# Designing a minibinder for a DUF7768 domain-containing protein

The binder covers a mostly helical surface of its target, a DUF7768 domain-containing protein. Hydrophobic side chains run through the middle of this patch, with polar residues at one end and arginine and lysine at the other.

Target sequence: MSEATLAIAKLRTNKPNPNYRPLIFVVAPFTEVVKKDPVIVHKVQSYCRFVYQHGGIPICPQLYLPQFINLHHSQEFQVATFINIVLLTKCAEAWSFGKPTHDMCYFIRFAKRKNKNIRYFNNEMEAN

Starting design, an 82-residue minibinder: MSLSKEEVERLVREELRRLEERYGEGHPDEDIRFAFRIAKKAIEDILKEYEDPEEIARKVRFSLGLFRAFVEMEEEDARRNQ

Structure prediction before any mutation:
């Protein structure tokens, strides 16, 4: 088998894994989640499930960071902000749910500056 | 510990002044302005909340390190896009 034929065969066997699931940053109401309103927390959890059901890996630090970070303490808020930015930067896409809040608008603008694919859904997880 | 809280605070505020000149509200990049506002607030609160100069210095160094890491990320992205 020629070297060219081997190179072409190697490229074909390096096709993306068909089970690959992109990391998708979930943009959701952060301030309301910090207040731990169980209705809002449950709704944001359903957004993560929606991402999972539609072939993505949901990344939603807004749900888990408040469990161990005091977001009212400015030093810890600085850490949380950088964690969110790092994770958003590593995601392939951002999916935004519901009417954008001030914090959501920041993440949407940041995602746009990083040329991420952004999809918009309403509170019922319907496109547009 | 060779420095008092007052001496550490003076050094920290001088560094904040230098960083504000460069990365404050006059900076063209909105994300850097936002990151600096957050870091400045954290450092000002460190100065209010702690009395031990060595602890203040460690916490301020950490906060500035996070800010500098963000600036490096933004500068690296700019170089790749050039």

The binder meets the target mainly through helices 2 and 3. Nothing here is measured in a lab: the structures and the verdict on each edit are computed predictions. Each variant is made from the best design so far and compared with it, and all edits are in the binder.

## The contact faces of helices 2 and 3

For predicted binding, is L66→F/E74→L, on helix 3, an upgrade or a downgrade? Neither; it is a sideways move. F66 still lies against target V79 and F82 but leaves Q78, while L74 trades a salt bridge with target K114 for contact with F110. New hydrophobic packing may offset the lost charge pair, and the starting design stays.

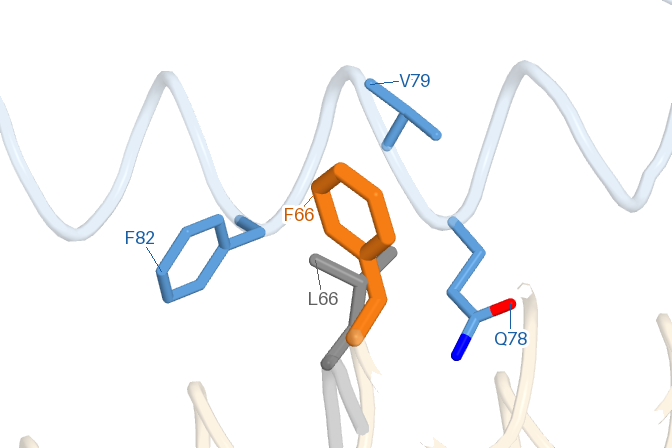
L66→F beside target Q78, V79 and F82, with the old side chain gray, the new one orange and target residues blue. Here and below, any dashes link polar atoms that lie close in one sampled model; only those that persist from model to model count as bonds in the text.

Is the design expected to bind worse after K59→R, on helix 3? No, about the same, and the edit is set aside. Lysine only grazes target Q75, whereas arginine hydrogen-bonds to it. Such a bond competes with water, which may limit its value.

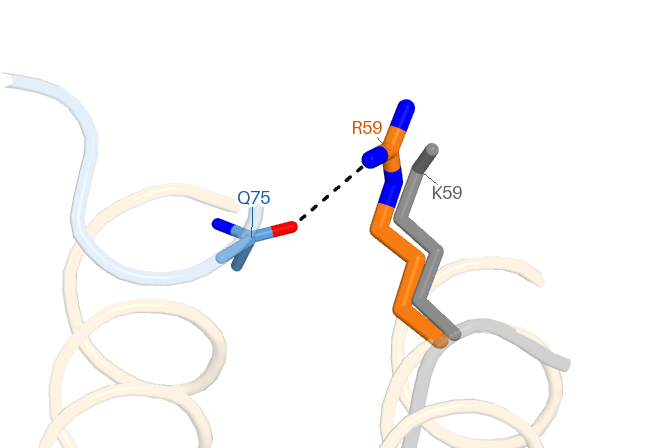
K59→R beside target Q75.

A quick check on L66→I, on helix 3: predicted gain, loss or wash? A wash, so leucine stays. Isoleucine keeps contact with target Q78 and F82 and gives up V79. The site appears to accept hydrophobic side chains of different shapes.

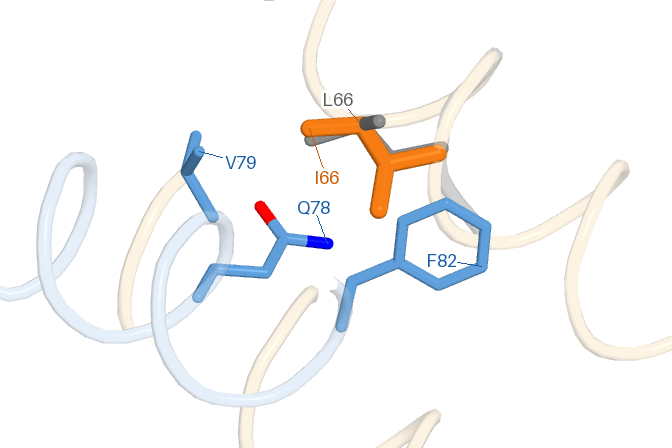
L66→I with target Q78, V79 and F82.

Is F34→Q/Y50→T, on helix 2 and the following loop, a predicted upgrade or downgrade? Neither, and the pair is dropped. Glutamine rests against target Y106 as phenylalanine does, while threonine loses the tyrosine's faint touch on target Q75. Neither of these binder rings seems essential.

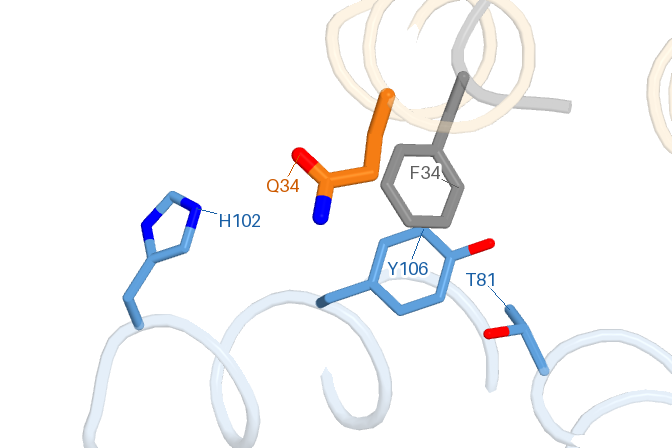
F34→Q with target T81, H102 and Y106.

Does I38→Y, on helix 2, make a worse binder than the best design so far? Yes, it is predicted to bind far worse. Isoleucine nestles against target F77, Q78 and T81, but with tyrosine the binder cannot be placed reliably. A long, rigid ring probably does not fit this space.

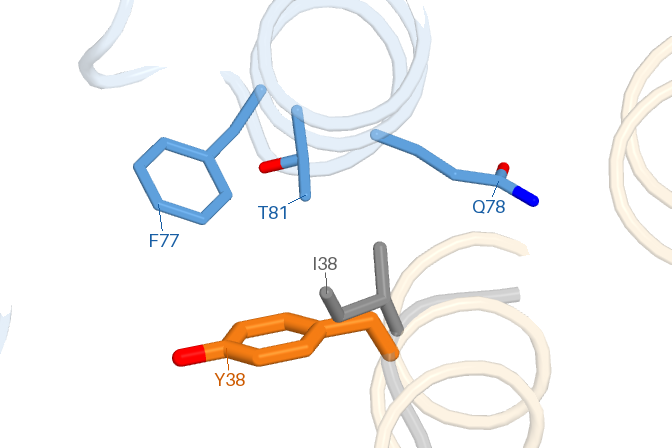
I38→Y with target F77, Q78 and T81.

## The charged edge

What is the forecast for E30→P, near the start of helix 2: gain, loss or wash? A wash, and glutamate stays. E30 lies against target R109 and forms a salt bridge with it, whereas proline hardly reaches it. That bridge looks dispensable, perhaps because binder D31 also pairs with R109.

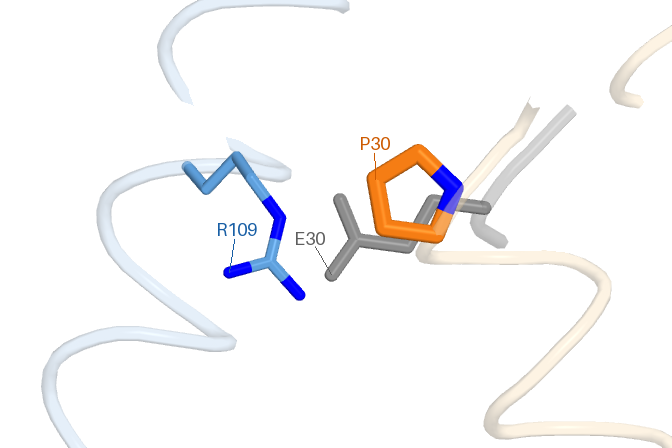
E30→P beside target R109.

Does M73→E, on helix 3, upgrade or downgrade modelled binding? It does neither, so methionine remains. M73 brushes target I85 and T89, while glutamate forms a salt bridge with target K114. The charge suits this basic edge, yet the extra pairing brings no evident benefit.

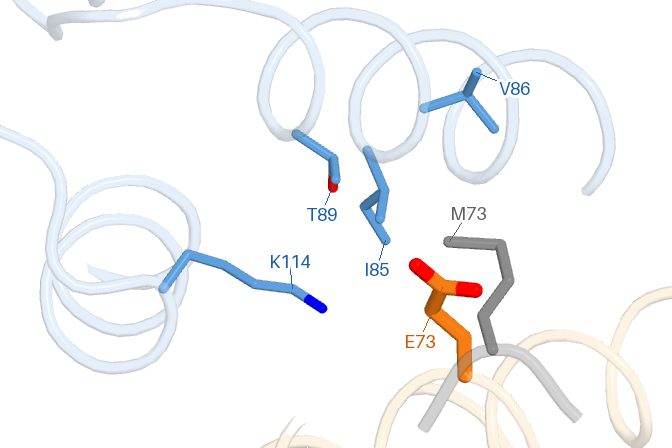
M73→E with target I85, V86, T89 and K114.

## The middle of helix 2

Is predicted binding worse after A42→Q? Yes, far worse. The alanine's methyl group sits directly against target Q75, and the glutamine variant has no dependable bound arrangement. The likely reason is that the helices approach too closely here to admit a longer side chain.

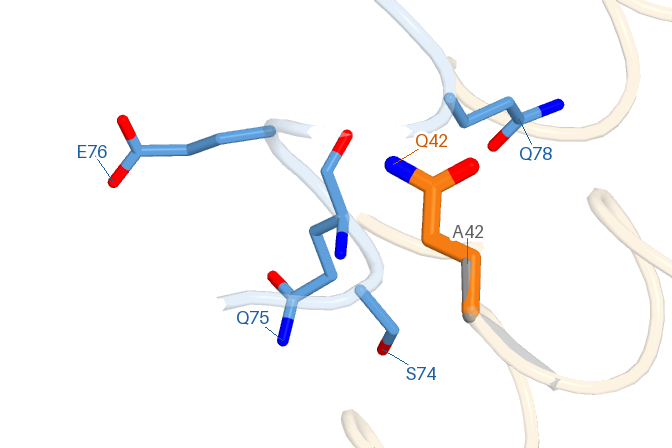
A42→Q laid onto the earlier design's pose, with target S74, Q75, E76 and Q78.

And A35→Q: a computed gain, loss or wash? A gain, and this variant becomes the best design so far. Alanine makes no lasting contact, but glutamine reaches target Y106 and hydrogen-bonds to it, plausibly using space left empty before. Elsewhere, binder K59 and S63 gain hydrogen bonds with target Q75 as binder I46 and E49 lose touch with it, so a small shift in seating may contribute.

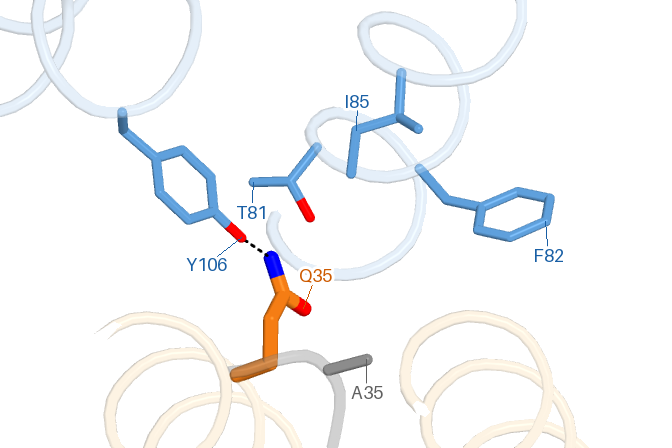
A35→Q with target T81, F82, I85 and Y106.

## Along helix 3

With Q35 in place, is K59→R/A78→K an upgrade or a downgrade for predicted binding? An upgrade, and both edits are carried forward. R59 keeps the backbone hydrogen bond that lysine makes with target Q75, and position 78 has no stable target contact before or after. The contacts do not explain the gain. K59→R alone is neutral in the starting design, but the background differs here, so neither edit can take the credit.

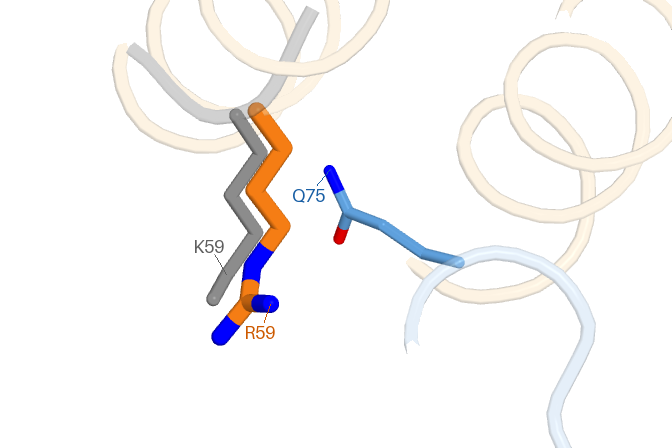
K59→R in the Q35 background, beside target Q75.

Should we expect weaker binding after D77→R? Yes, the prediction is worse. Aspartate rests against target K114 in a salt bridge, whereas arginine loses that pairing and brings a positive charge close to target R113. Binder N81 also loses its hydrogen bond to the R113 backbone. Exchanging attraction for repulsion is the likely cost.

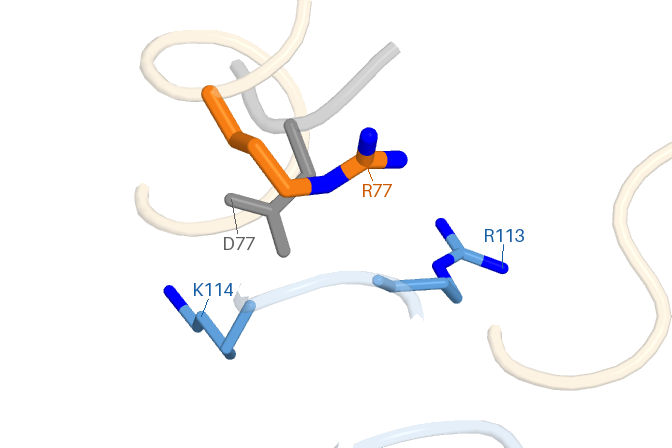
D77→R with target R113 and K114.

Gain, loss or wash for F67→K? A predicted loss. Both side chains only skim target Q78, so the direct contacts offer no explanation. Farther along the helix, binder M73 loses target I85, and binder E74 and N81 lose contacts with target R113. The phenylalanine may help hold helix 3 in position.

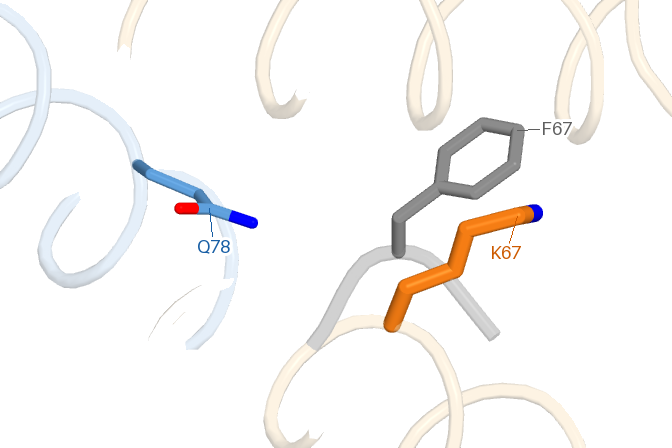
F67→K beside target Q78.

## Helix 2 and the target's aromatic residues

Is I38→W/R59→T, spanning helices 2 and 3, a modelled upgrade or downgrade? A large downgrade. Beforehand, I38 touches target F77 and Q78, and R59 makes a backbone hydrogen bond with target Q75; afterward, no trustworthy complex emerges. Crowding by tryptophan would agree with the tyrosine result at position 38, though threonine may share the blame.

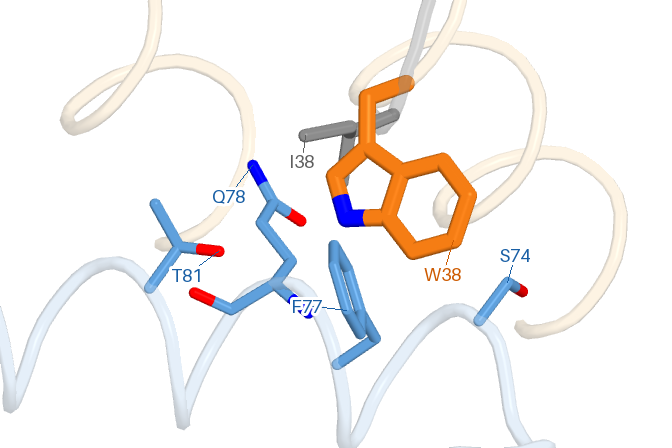
I38→W with target S74, F77, Q78 and T81.

Is the binder expected to hold less well after F34→A, on helix 2? No, about equally well, and phenylalanine is retained. Its ring lies against target Y106, which alanine scarcely reaches. Together with the earlier glutamine variant, this suggests that a prominent aromatic contact can contribute little.

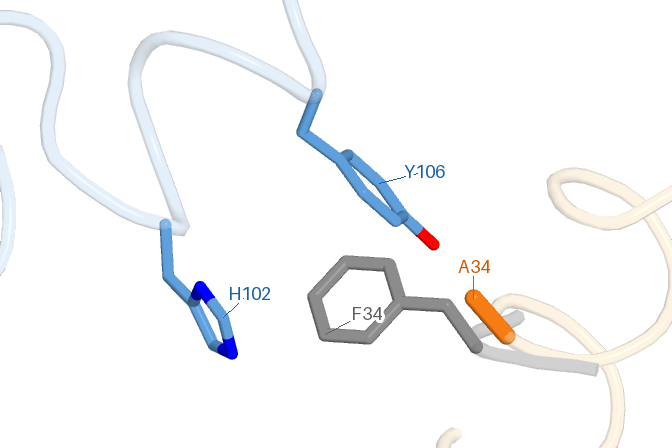
F34→A with target H102 and Y106.

How does the neighbouring Q35→F come out: gain, loss or wash? A predicted wash, so Q35 stays. The hydrogen bond to target Y106 gives way to packing against target Q78, T81 and F82. Polar and aromatic side chains seem to offer comparable ways of reaching the target from here.

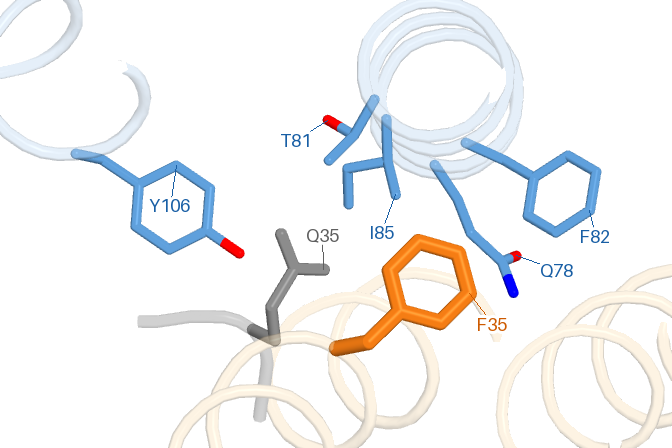
Q35→F with target Q78, T81, F82, I85 and Y106.

## Helix 3 and the hydrophobic patch

For computed binding, is L66→S an upgrade or a downgrade? A large downgrade. Leucine covers target Q78, V79 and F82, while the serine variant finds no convincing position on the target. Since isoleucine is tolerated here, as is phenylalanine in a paired edit, serine is probably too small and polar to cover this surface.

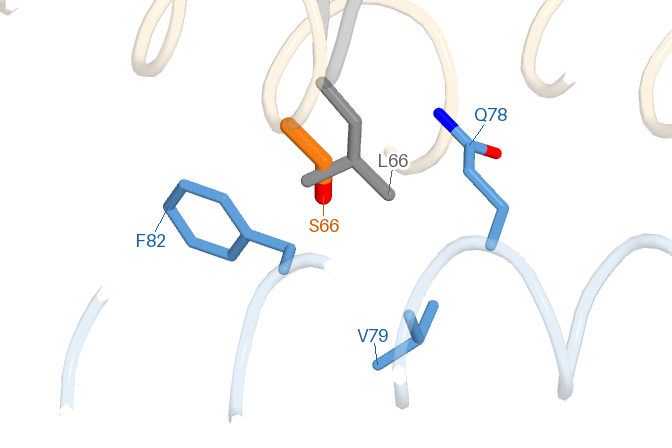
L66→S with target Q78, V79 and F82.

Is the design a worse binder after F70→L? No, it is predicted to bind better, and the edit is kept. Phenylalanine contacts target I85, Y106 and F110, whereas leucine settles against F82 and I85. Binder M73 also shifts from target I85 to F110 and K114. The smaller hydrophobic side chain may let this stretch of helix fit more comfortably.

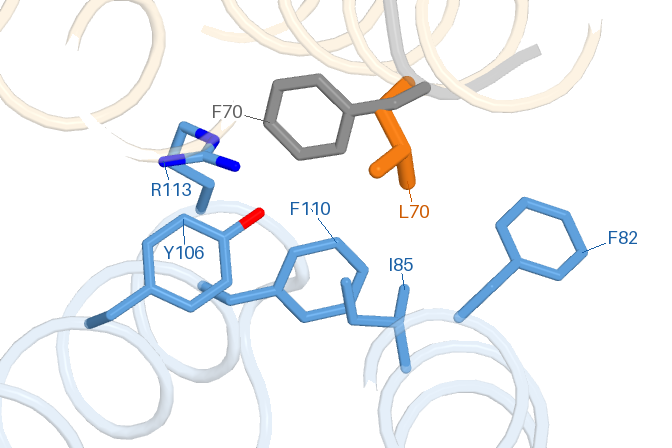
F70→L with target F82, I85, Y106, F110 and R113.

Is R37→T/E74→Y, on helices 2 and 3, a gain, a loss or a wash? A predicted loss, so neither edit is kept. Threonine gives up the arginine's glancing contact with target H102. E74 lies against target R113, and tyrosine extends that contact to Y106 and F110. Broader packing does not secure a better result: removing a negative charge near the basic edge may hurt, but the effects of the two edits cannot be separated.

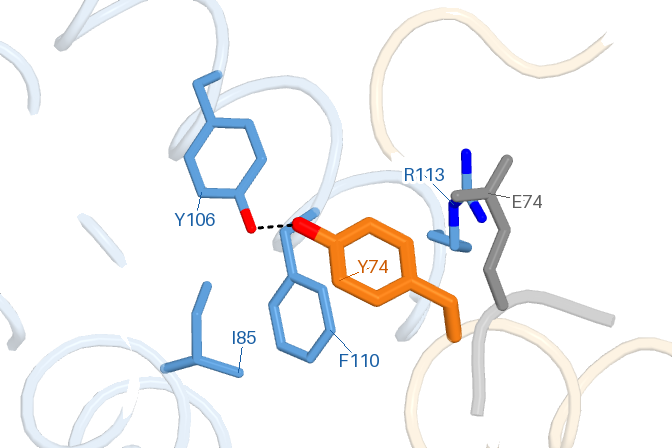
E74→Y with target I85, Y106, F110 and R113.

## The whole interface

The best design overall carries A35→Q/K59→R/F70→L/A78→K. Its interface is confidently modelled, and it is predicted to bind far better than the starting design.

Final sequence: MSLSKEEVERLVREELRRLEERYGEGHPDEDIRFQFRIAKKAIEDILKEYEDPEEIARRVRFSLGLFRALVEMEEEDKRRNQ

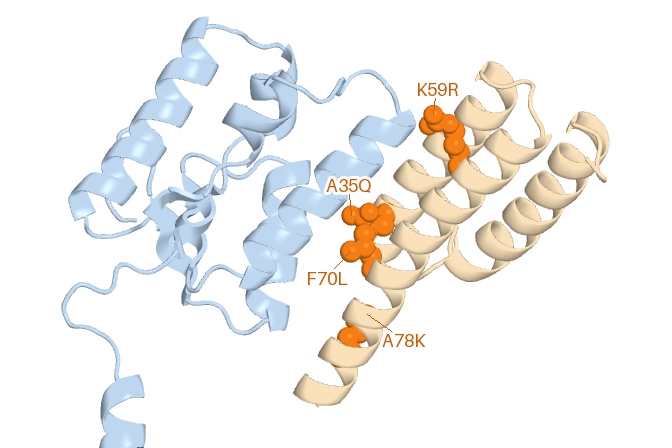
The final complex, with the target pale blue, the binder pale orange and side chains that differ from the start as orange spheres.

What does this target want from a binder? The predictions favor a closely fitted hydrophobic centre: I38 against target F77 and Q78, a substantial nonpolar side chain at 66 against target F82, and leucine over phenylalanine at 70, beside target F82 and I85. They favor a small alanine at 42 and a longer reach at 35, where glutamine bonds to target Y106 and phenylalanine does about as well.

Around that centre, the favored design uses binder D45, E49, R59 and S63 to hydrogen-bond with the polar end of the patch, target H73, S74, Q75 and Q78. At the basic end, binder D31 pairs with target R109 and R113, and binder D77 with target K114. Binder R59 and K78 are supported only as a pair, while positions 30, 34 and 73 tolerate the replacements tried.

The predictions argue against bulky rings at 38, glutamine at 42, a small polar residue at 66, lysine at 67, a positive charge at 77 and the combination R37→T/E74→Y.